# Side-chain replacements in a minibinder against a Cu-Zn superoxide dismutase

The target was a Cu-Zn family superoxide dismutase from Nonomuraea, possibly just one domain of it.

Target sequence: MRVPAFLLALMTATTALAGACAGPPAPVQNAKTAPDETVNLNAAGEFSADDPGAIAYDRKLAPQGAQASVTIESGDGQTRTSLVVEGLLPGRRYGAHLHTKPCGRKPDDAGPHYQHHPGRIDADSEVWLDFTTDDEGAGRSSARNDWMLERAKLPGSLVIHSQPTTTSGPEVGQAGARVACLTLK

Starting binder: QAFQFQAYEDDDWFFIRFENFTPSEQKRFLRFFLRLARRFQGRRDFRADYDRDGNRFFFTFYFRRQ

Structure prediction before any mutation:
């Protein structure tokens, strides 16, 4: 892979490690489980009207130009999920969850929430990535789960919802209509 | 202009981590971050993610070592 010239200039300046002002925190890189048990999934894209790789279902809540990146790293007894979005409505709370199936042209094509412990509706079994957008419409979220993804049962998509996730009571796990979807690879 | 970056590595990966953005710097950086994430999605030799530790947050690019 070729690194962009800007990053190469940064890497050159920091290869001596004298350019860094503070000692780095330890990288999130632990002794790995067996290589065949480690799982990495990702997706990124600008939401379009008709491409299931990155698709918007509600253009009022995910206007033209809205985009996102999701990364899932699973290994060493845990799963970490990272979500970055831009171009959504500013100053707004959105729900976001991993779902079982890839995105399709219809919102429901992504299936239900991914649950590591089937039947359990909570932030430990599911992956909840709620975020609040800033005044420019950008948002970020991360989640950590104390389990590893199984290759026979992988999440298929990341879905952004119209409302924040309800965290308790009879509607726990609900977050309103599906606004946009990224298909995991 | 106040953002910081650090580079480090392990046996498998070379990392560049960015933090402490001003709002203006973060806006420009997020556009760049998402452009790279889109361009290199699905590659085994590149990752880009966000994480936090309390009130500190980081954006990290990962490049696989040979």
């Amino acid at each position: 892979m070729r690194v962009p010239a800007f990053l190469l200039a940064l890497m050159t300046a920091t290869t001596a490690l004298a350019g860094a002002c503070a000692g780095p925190p330890a990288p999130v890189q632990n002794a790995k489980t067996a290589p065949d048990e480690t799982v990495n999934l990702n997706a990124a894209g600008e939401f379009s009207a008709d491409d299931p790789g990155a698709i918007a279902y509600d253009r009022k809540l995910a206007p033209q130009g809205a985009q996102a990146s999701v990364t899932i790293e699973s290994g060493d007894g845990q799963t970490r999920t990272s979500l970055v979005v831009e171009g959504l409505l500013p100053g707004r709370r959105y729900g976001a969850h991993l779902h079982t199936k890839p995105c399709g042209r219809k919102p429901d094509d992504a299936g239900p929430h991914y649950q590591h412990h089937p039947g359990r509706i909570d932030a430990d079994s599911e992956v909840w990535l709620d975020f609040t957008t800033d005044d420019e419409g950008a948002g970020r979220s991360s989640a950590r789960n104390d389990w590893m993804l199984e290759r026979a049962k992988l999440p298929g998509s990341l879905v952004i919802h119209s409302q924040p996730t309800t965290t308790s009571g009879p509607e726990v796990g609900q977050a309103g209509a599906r606004v946009a979807c990224l298909t995991l690879k | 202009q106040a953002f910081q970056f650090q580079a480090y590595e392990d046996d498998d990966w070379f990392f560049i981590r960015f933090e402490n953005f001003t709002p203006s710097e973060q806006k420009r950086f997020l556009r760049f971050f998402l452009r790279l994430a889109r361009r290199f999605q699905g590659r085994r030799d590149f990752r880009a993610d966000y994480d936090r530790d309390g009130n500190r947050f980081f954006f990290t690019f990962y490049f696989r070592r040979q």

Every structure and binding outcome here was computed, and none was measured.

## Step 1

The binder's strand 3 received two replacements, R to L at position 47 and D to E at position 51. R47 had hydrogen bonded to target N40 and paired with E73, while D51 had formed salt bridges with target R80 and R144.

The variant was less likely to bind, by the model, so the starting design remained the reference. The pose shifted, and L47 and E51 merely rested against target E73 and R80, respectively. Lost charge pairs may explain this, though the two replacements could not be separated.

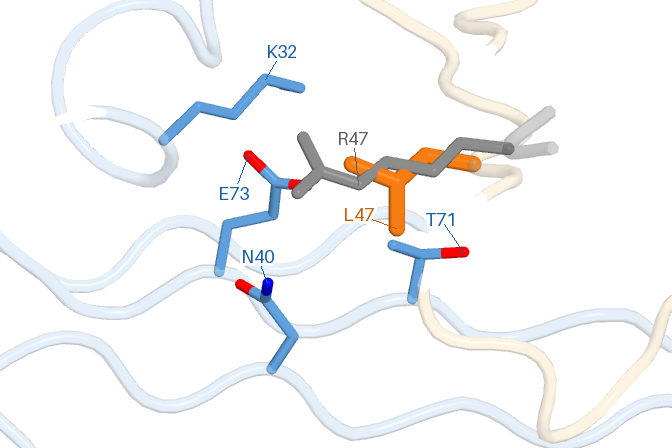
R to L at binder position 47 near target N40, T71 and E73, with the old side chain gray, the new one orange and target residues blue. In every panel, a dashed line is a polar contact in that particular model; the text goes by what most predictions agree on, which may be fewer bonds.

## Step 2

The replacements were A to V at position 7, Q to E at 26 and D to M at 49. A7 had grazed target L17, and Q26, in the helix, had grazed R140. D49, in strand 3, had paired with target R80 but lay near the like-charged E73.

This design ranked higher and became the reference, carrying all three forward. In a shifted pose, V7 brushed target M11, E26 formed a salt bridge with R140, and M49 lay across T71, E73, R80 and S82. Both the new charge pair and a flexible, neutral side chain beside E73 plausibly helped.

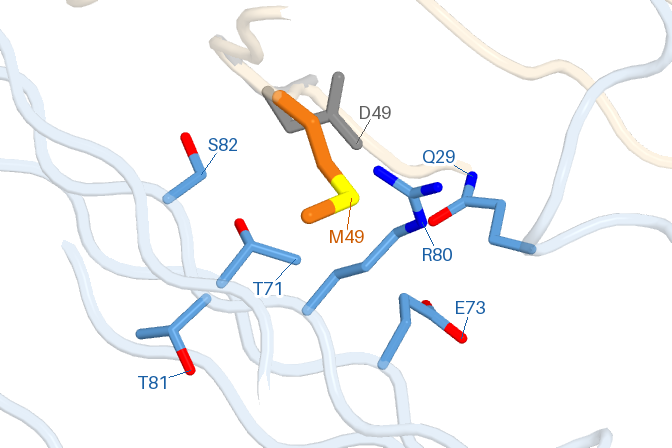
D to M at position 49, with target T71, E73, R80 and S82.

## Step 3

Next came Y to E at position 8, F to H at 33 and Q to P at 41. Y8 had leaned on target P24 and P25, and F33 on V84. Q41, in a loop, had touched target K185 and hydrogen bonded to the A44 backbone.

The prediction put this variant far behind. The binder moved, and although H33 kept target V84 and hydrogen bonded to S69, E8 made only glancing contacts and P41 none that held. Binder R38 also left target A44 and G45, so losing hold of that strand may have contributed.

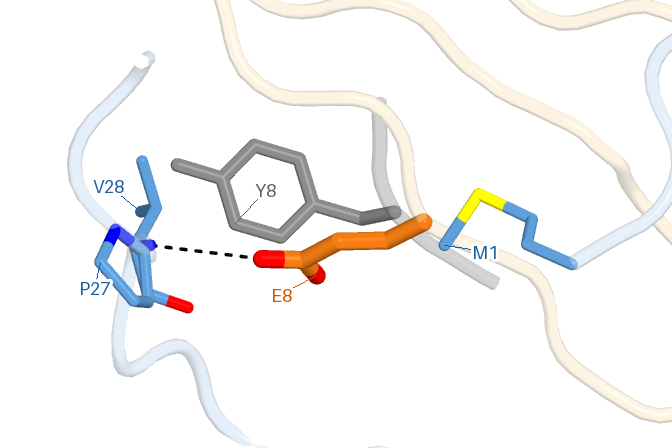
Y to E at position 8, with target M1, P27 and V28.

## Step 4

This step combined E to N at position 26, A to I at 37 and D to E at 45. E26 had paired with target R140, A37 had just reached A44 and S69, and D45 had no stable partner.

Predicted binding was far weaker, and the model could not place the binder reliably. Asparagine cannot form a salt bridge, and isoleucine may have crowded a tight spot, but both explanations are inferences.

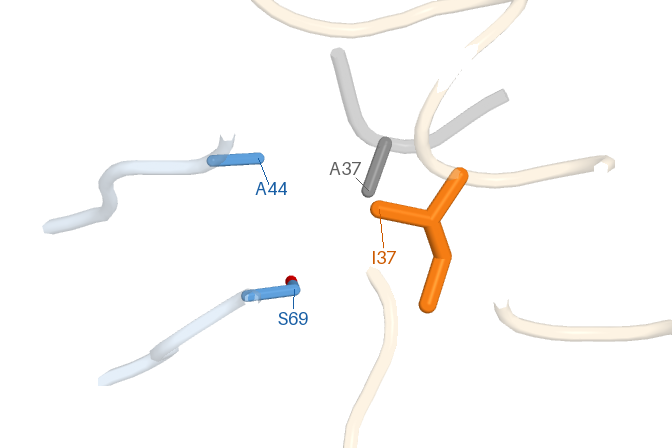
A to I at position 37, with target A44 and S69.

## Step 5

Strand 3 took F to M at position 46 and Y to D at 50. F46 had no lasting target contact. Y50 had made a backbone hydrogen bond to target S82 and covered R140, S141 and S142.

The variant ranked far lower, with no dependable pose. Aspartate lacks tyrosine's broad ring and favors strands poorly, which probably mattered, although F46 may also have supported the fold.

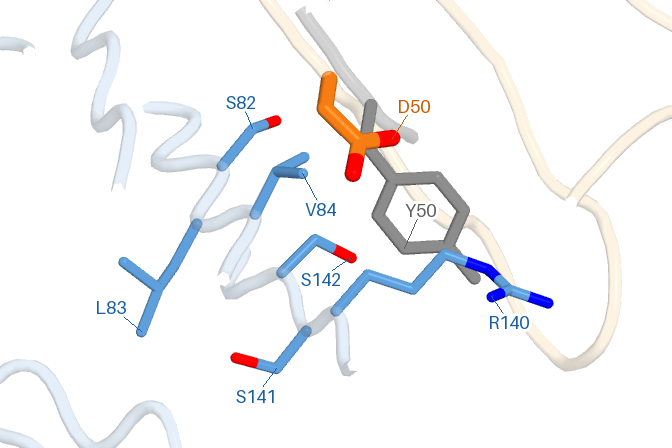
Y to D at position 50, with target S82, V84 and R140 to S142.

## Step 6

The replacements were Q to D at position 4 and D to G at 10. Q4 had no regular partner, and D10, in a loop, had skimmed target P27 and A31.

The design came out about level with the reference, which was kept. The pose moved, but neither new residue engaged the target, suggesting that both positions were peripheral.

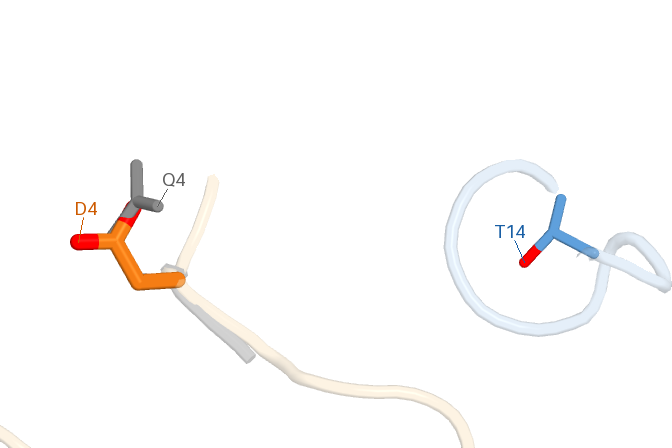
Q to D at position 4, with target T14.

## Step 7

Here L to D at position 36 accompanied R to F at 52. L36, in the helix, had no firm target contact, and R52 had bonded through its backbone to target R144.

By the model, binding became far less likely. F52 kept that bond and added target S82, V84 and R140. However, the pose shifted, and binder K27, R31 and F33 lost contacts with target D135, E136 and V84, respectively. The new ring may have displaced the helix, or aspartate may have destabilized it.

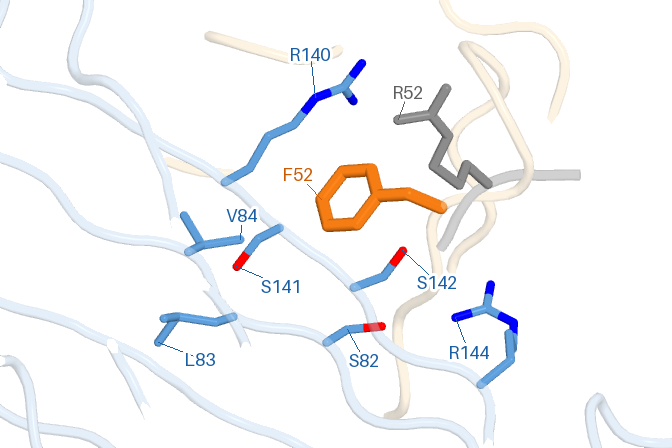
R to F at position 52, with target S82, V84, R140 and R144.

## Step 8

This variant had F to I at position 5 and R to P at 47. F5 had lightly touched target M11 and T14, while R47 had lain against N40 and paired with E73.

It fell far behind in the prediction and had no trustworthy placement. Proline lacks a backbone NH and may have distorted strand 3, whose next residue, A48, had hydrogen bonded to target T71.

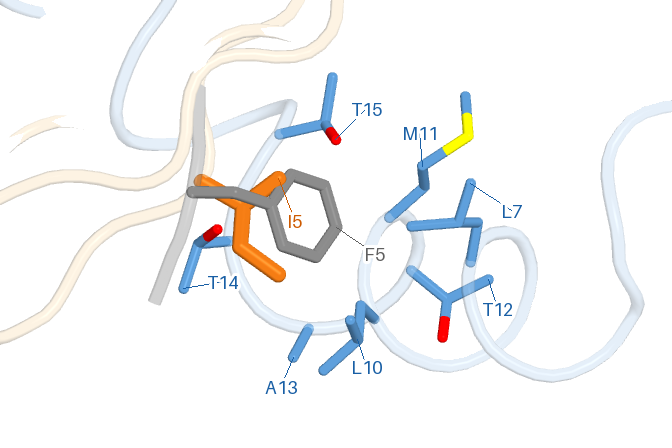
F to I at position 5, with target L10, M11 and T14.

## Step 9

The replacements were F to T at position 15 and Y to R at 62. F15 had rested on target P27, and Y62 on N30.

The ranking barely moved, and the reference stood. In an altered pose, T15 lost contact while R62 paired with target E73. Gain and loss may have cancelled, or neither mattered much.

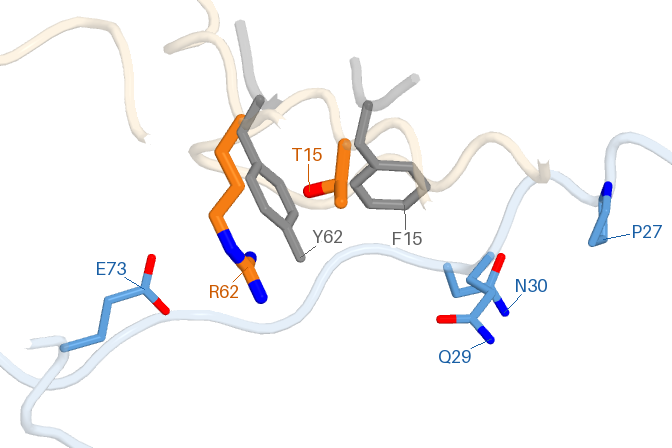
Y to R at position 62 and F to T at 15, with target P27, N30 and E73.

## Step 10

W to L at position 13, in strand 2, was paired with R to P at 43, in the loop before strand 3. Neither original residue had consistently touched the target.

The variant was predicted to bind far more weakly, and its pose was uncertain. Contacts did not explain this; the binder's own fold or loop shape may have suffered.

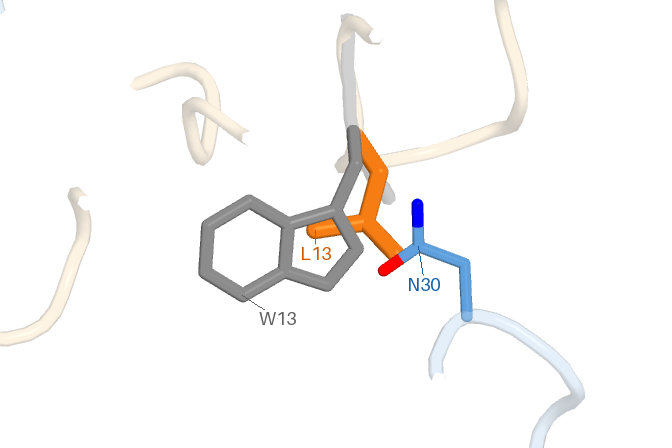
W to L at position 13, with target N30.

## Step 11

Next were Y to F at position 8 and Q to H at 41. Y8 had contacted target P24 and P25, and Q41 had touched K185 and bonded to the A44 backbone.

Predicted binding was essentially unchanged, and neither replacement was kept. The binder shifted, F8 met target Q29, and H41 stayed against A44 without the hydrogen bond, which therefore seemed dispensable.

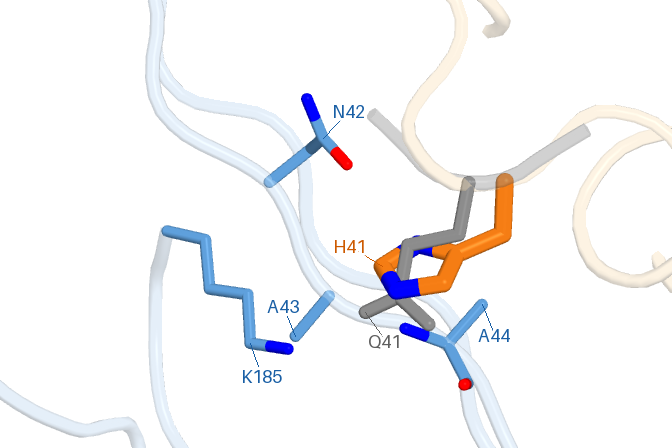
Q to H at position 41, with target N42, A44 and K185.

## Step 12

This step made D to E at position 10, E to D at 26 and F to Y at 33. D10 had brushed target P27 and A31, E26 had paired with R140, and F33 had sat against V84.

The design ranked lower. E10 grazed target K32, and D26 and Y33 retained their partners, so the contacts gave no clear cause. A shorter acid or an added hydroxyl may have fitted less well.

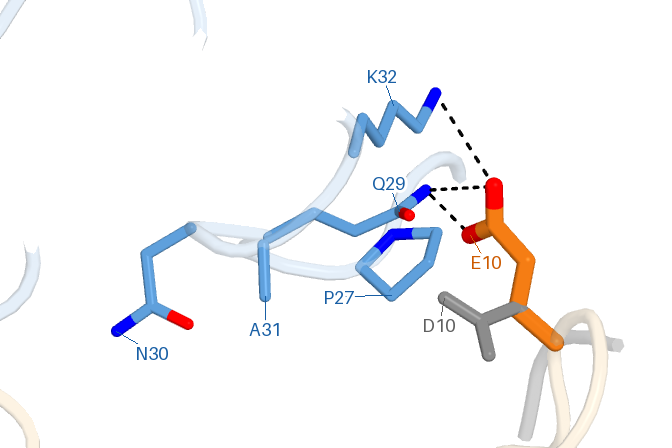
D to E at position 10, with target P27, A31 and K32.

## Step 13

Y to F at position 8 returned, now with F to L at 33. The old rings had touched target P24 and P25, and V84, respectively.

This combination came out behind in the prediction. In a changed pose, F8 scarcely reached target Q29, while L33 still met V84. Since F8 had been tolerated in step 11, losing the ring at 33 was the likelier cause.

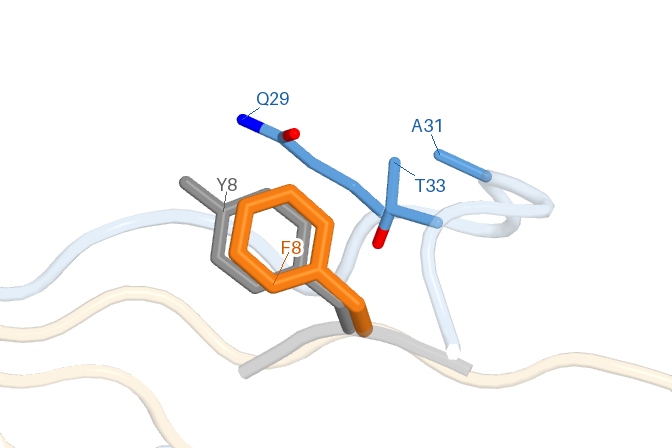
Y to F at position 8, with target Q29, A31 and T33.

## Step 14

E to Q at position 25 was combined with R to L at 47. E25, in the helix, had no persistent partner, while R47 had touched target N40 and paired with E73.

The model found this design more likely to bind, and it became the reference with both replacements. The pose shifted, Q25 hydrogen bonded to the target's A18 backbone, and L47 nestled against N40, T71 and E73. Binder F3, E9 and F18 also gained contacts. Unlike in step 1, L47 now had M49 and D51 nearby, so nonpolar packing may have compensated for the salt bridge, though Q25 could equally account for the gain.

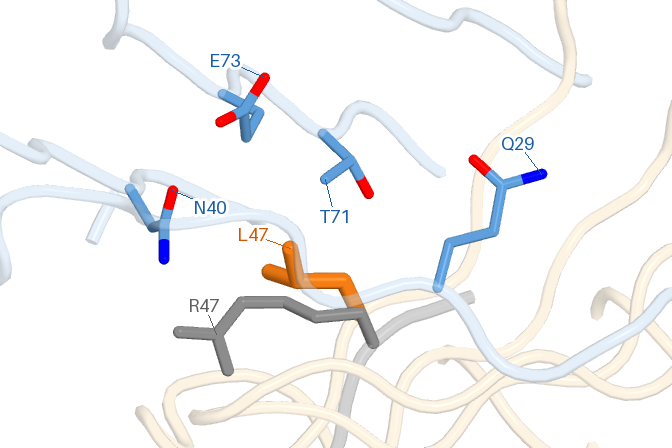
R to L at position 47, with target N40, T71 and E73.

## Step 15

The helix received E to W at position 26 and K to N at 27. E26 had paired with target R140, and K27 with D135 and E136.

The variant ranked far below the reference, with no well-defined pose. Removing both complementary charges probably hurt, and tryptophan's bulk may have added to the cost.

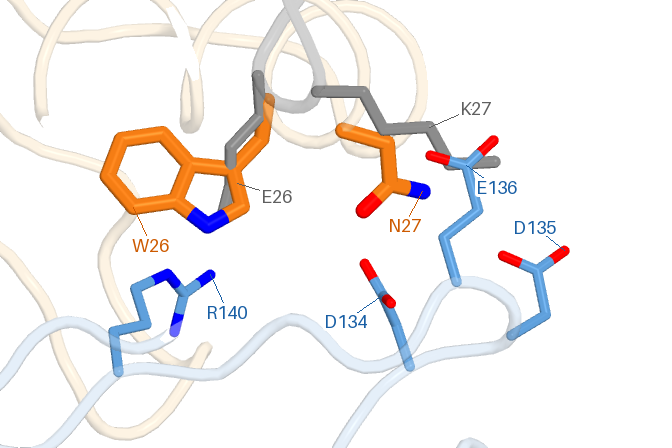
K to N at position 27 and E to W at 26, with target D135, E136 and R140.

## Step 16

Strand 3 took A to G at position 48 and D to E at 51. A48 had made a backbone hydrogen bond to target T71, and D51 had bridged R80 and R144.

Weaker binding was predicted. G48 kept its bond, but E51 paired only with target R80, and binder Y50 lost a hydrogen bond to R140. As in step 1, glutamate missed R144, suggesting that the shorter aspartate fitted better. Glycine may also have loosened the strand.

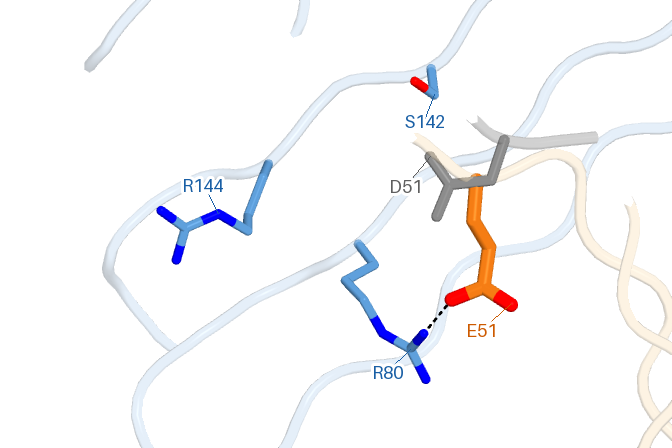
D to E at position 51, with target R80, S142 and R144.

## Step 17

The replacements were I to L at position 16 and R to E at 38. I16 had contacted target L7 and M11, while R38 had lain on A44 and G45 and hydrogen bonded to Q67.

The prediction showed no appreciable change, so the reference stayed. In a shifted pose, L16 kept target M11 and E38 kept A44 and G45. Position 38 apparently did not need its positive charge.

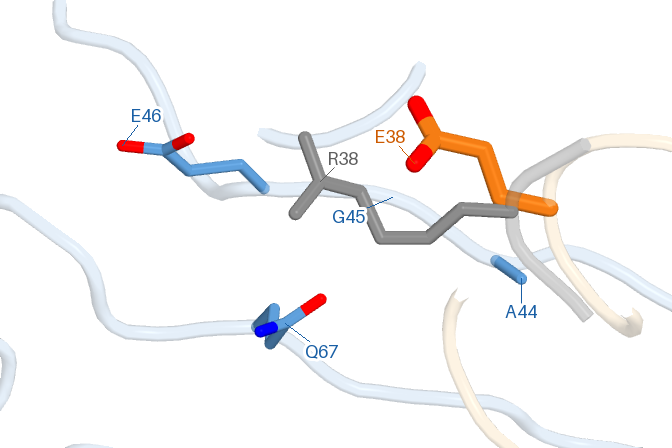
R to E at position 38, with target A44, G45 and Q67.

## The resulting design

The best design came from step 14 and carried V7, Q25, E26, L47 and M49. It ranked far above the start, with a confidently predicted interface.

Final binder: QAFQFQVYEDDDWFFIRFENFTPSQEKRFLRFFLRLARRFQGRRDFLAMYDRDGNRFFFTFYFRRQ

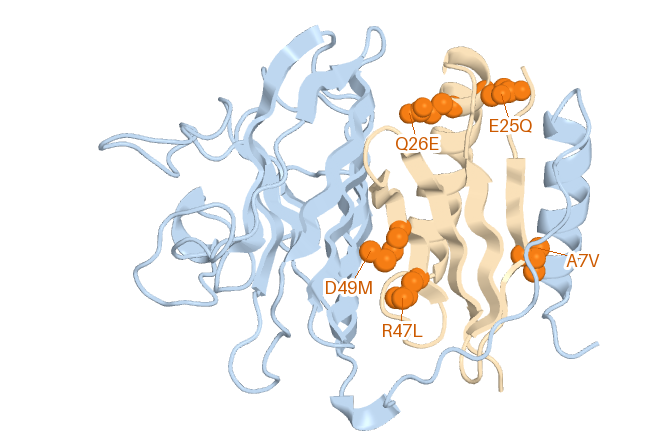
The final complex, with the target pale blue, the binder pale orange and side chains that differ from the start as orange spheres.

## What the predictions favor

Replacements were always tested in groups, so these preferences are inferences. The predictions favor an intact binder strand 3, with backbone hydrogen bonds from positions 48 and 50 to target T71 and S82. Along it, they favor nonpolar L47 and M49 over target T71 and E73, aromatic Y50 over R140 to S142, and a short acid at 51 reaching both R80 and R144.

On the binder's helix, they favor glutamate at 26 opposite target R140, positive charges at 27 and 31 facing the acidic D135 and E136 loop, and phenylalanine at 33 against V84, with L34 alongside. Neutral Q25 can bond to the target's A18 backbone. Hydrophobic binder residues, including F14, I16, F32, F61 and F63, cover target F6, L7, L10 and M11, although most were never varied.

The predictions argue against proline at binder positions 41, 43 or 47, aspartate at 36 or 50, extra bulk at 37 or 52, and removing the charges at 26 and 27. Positions 4, 10, 15, 38 and 62 appeared more forgiving.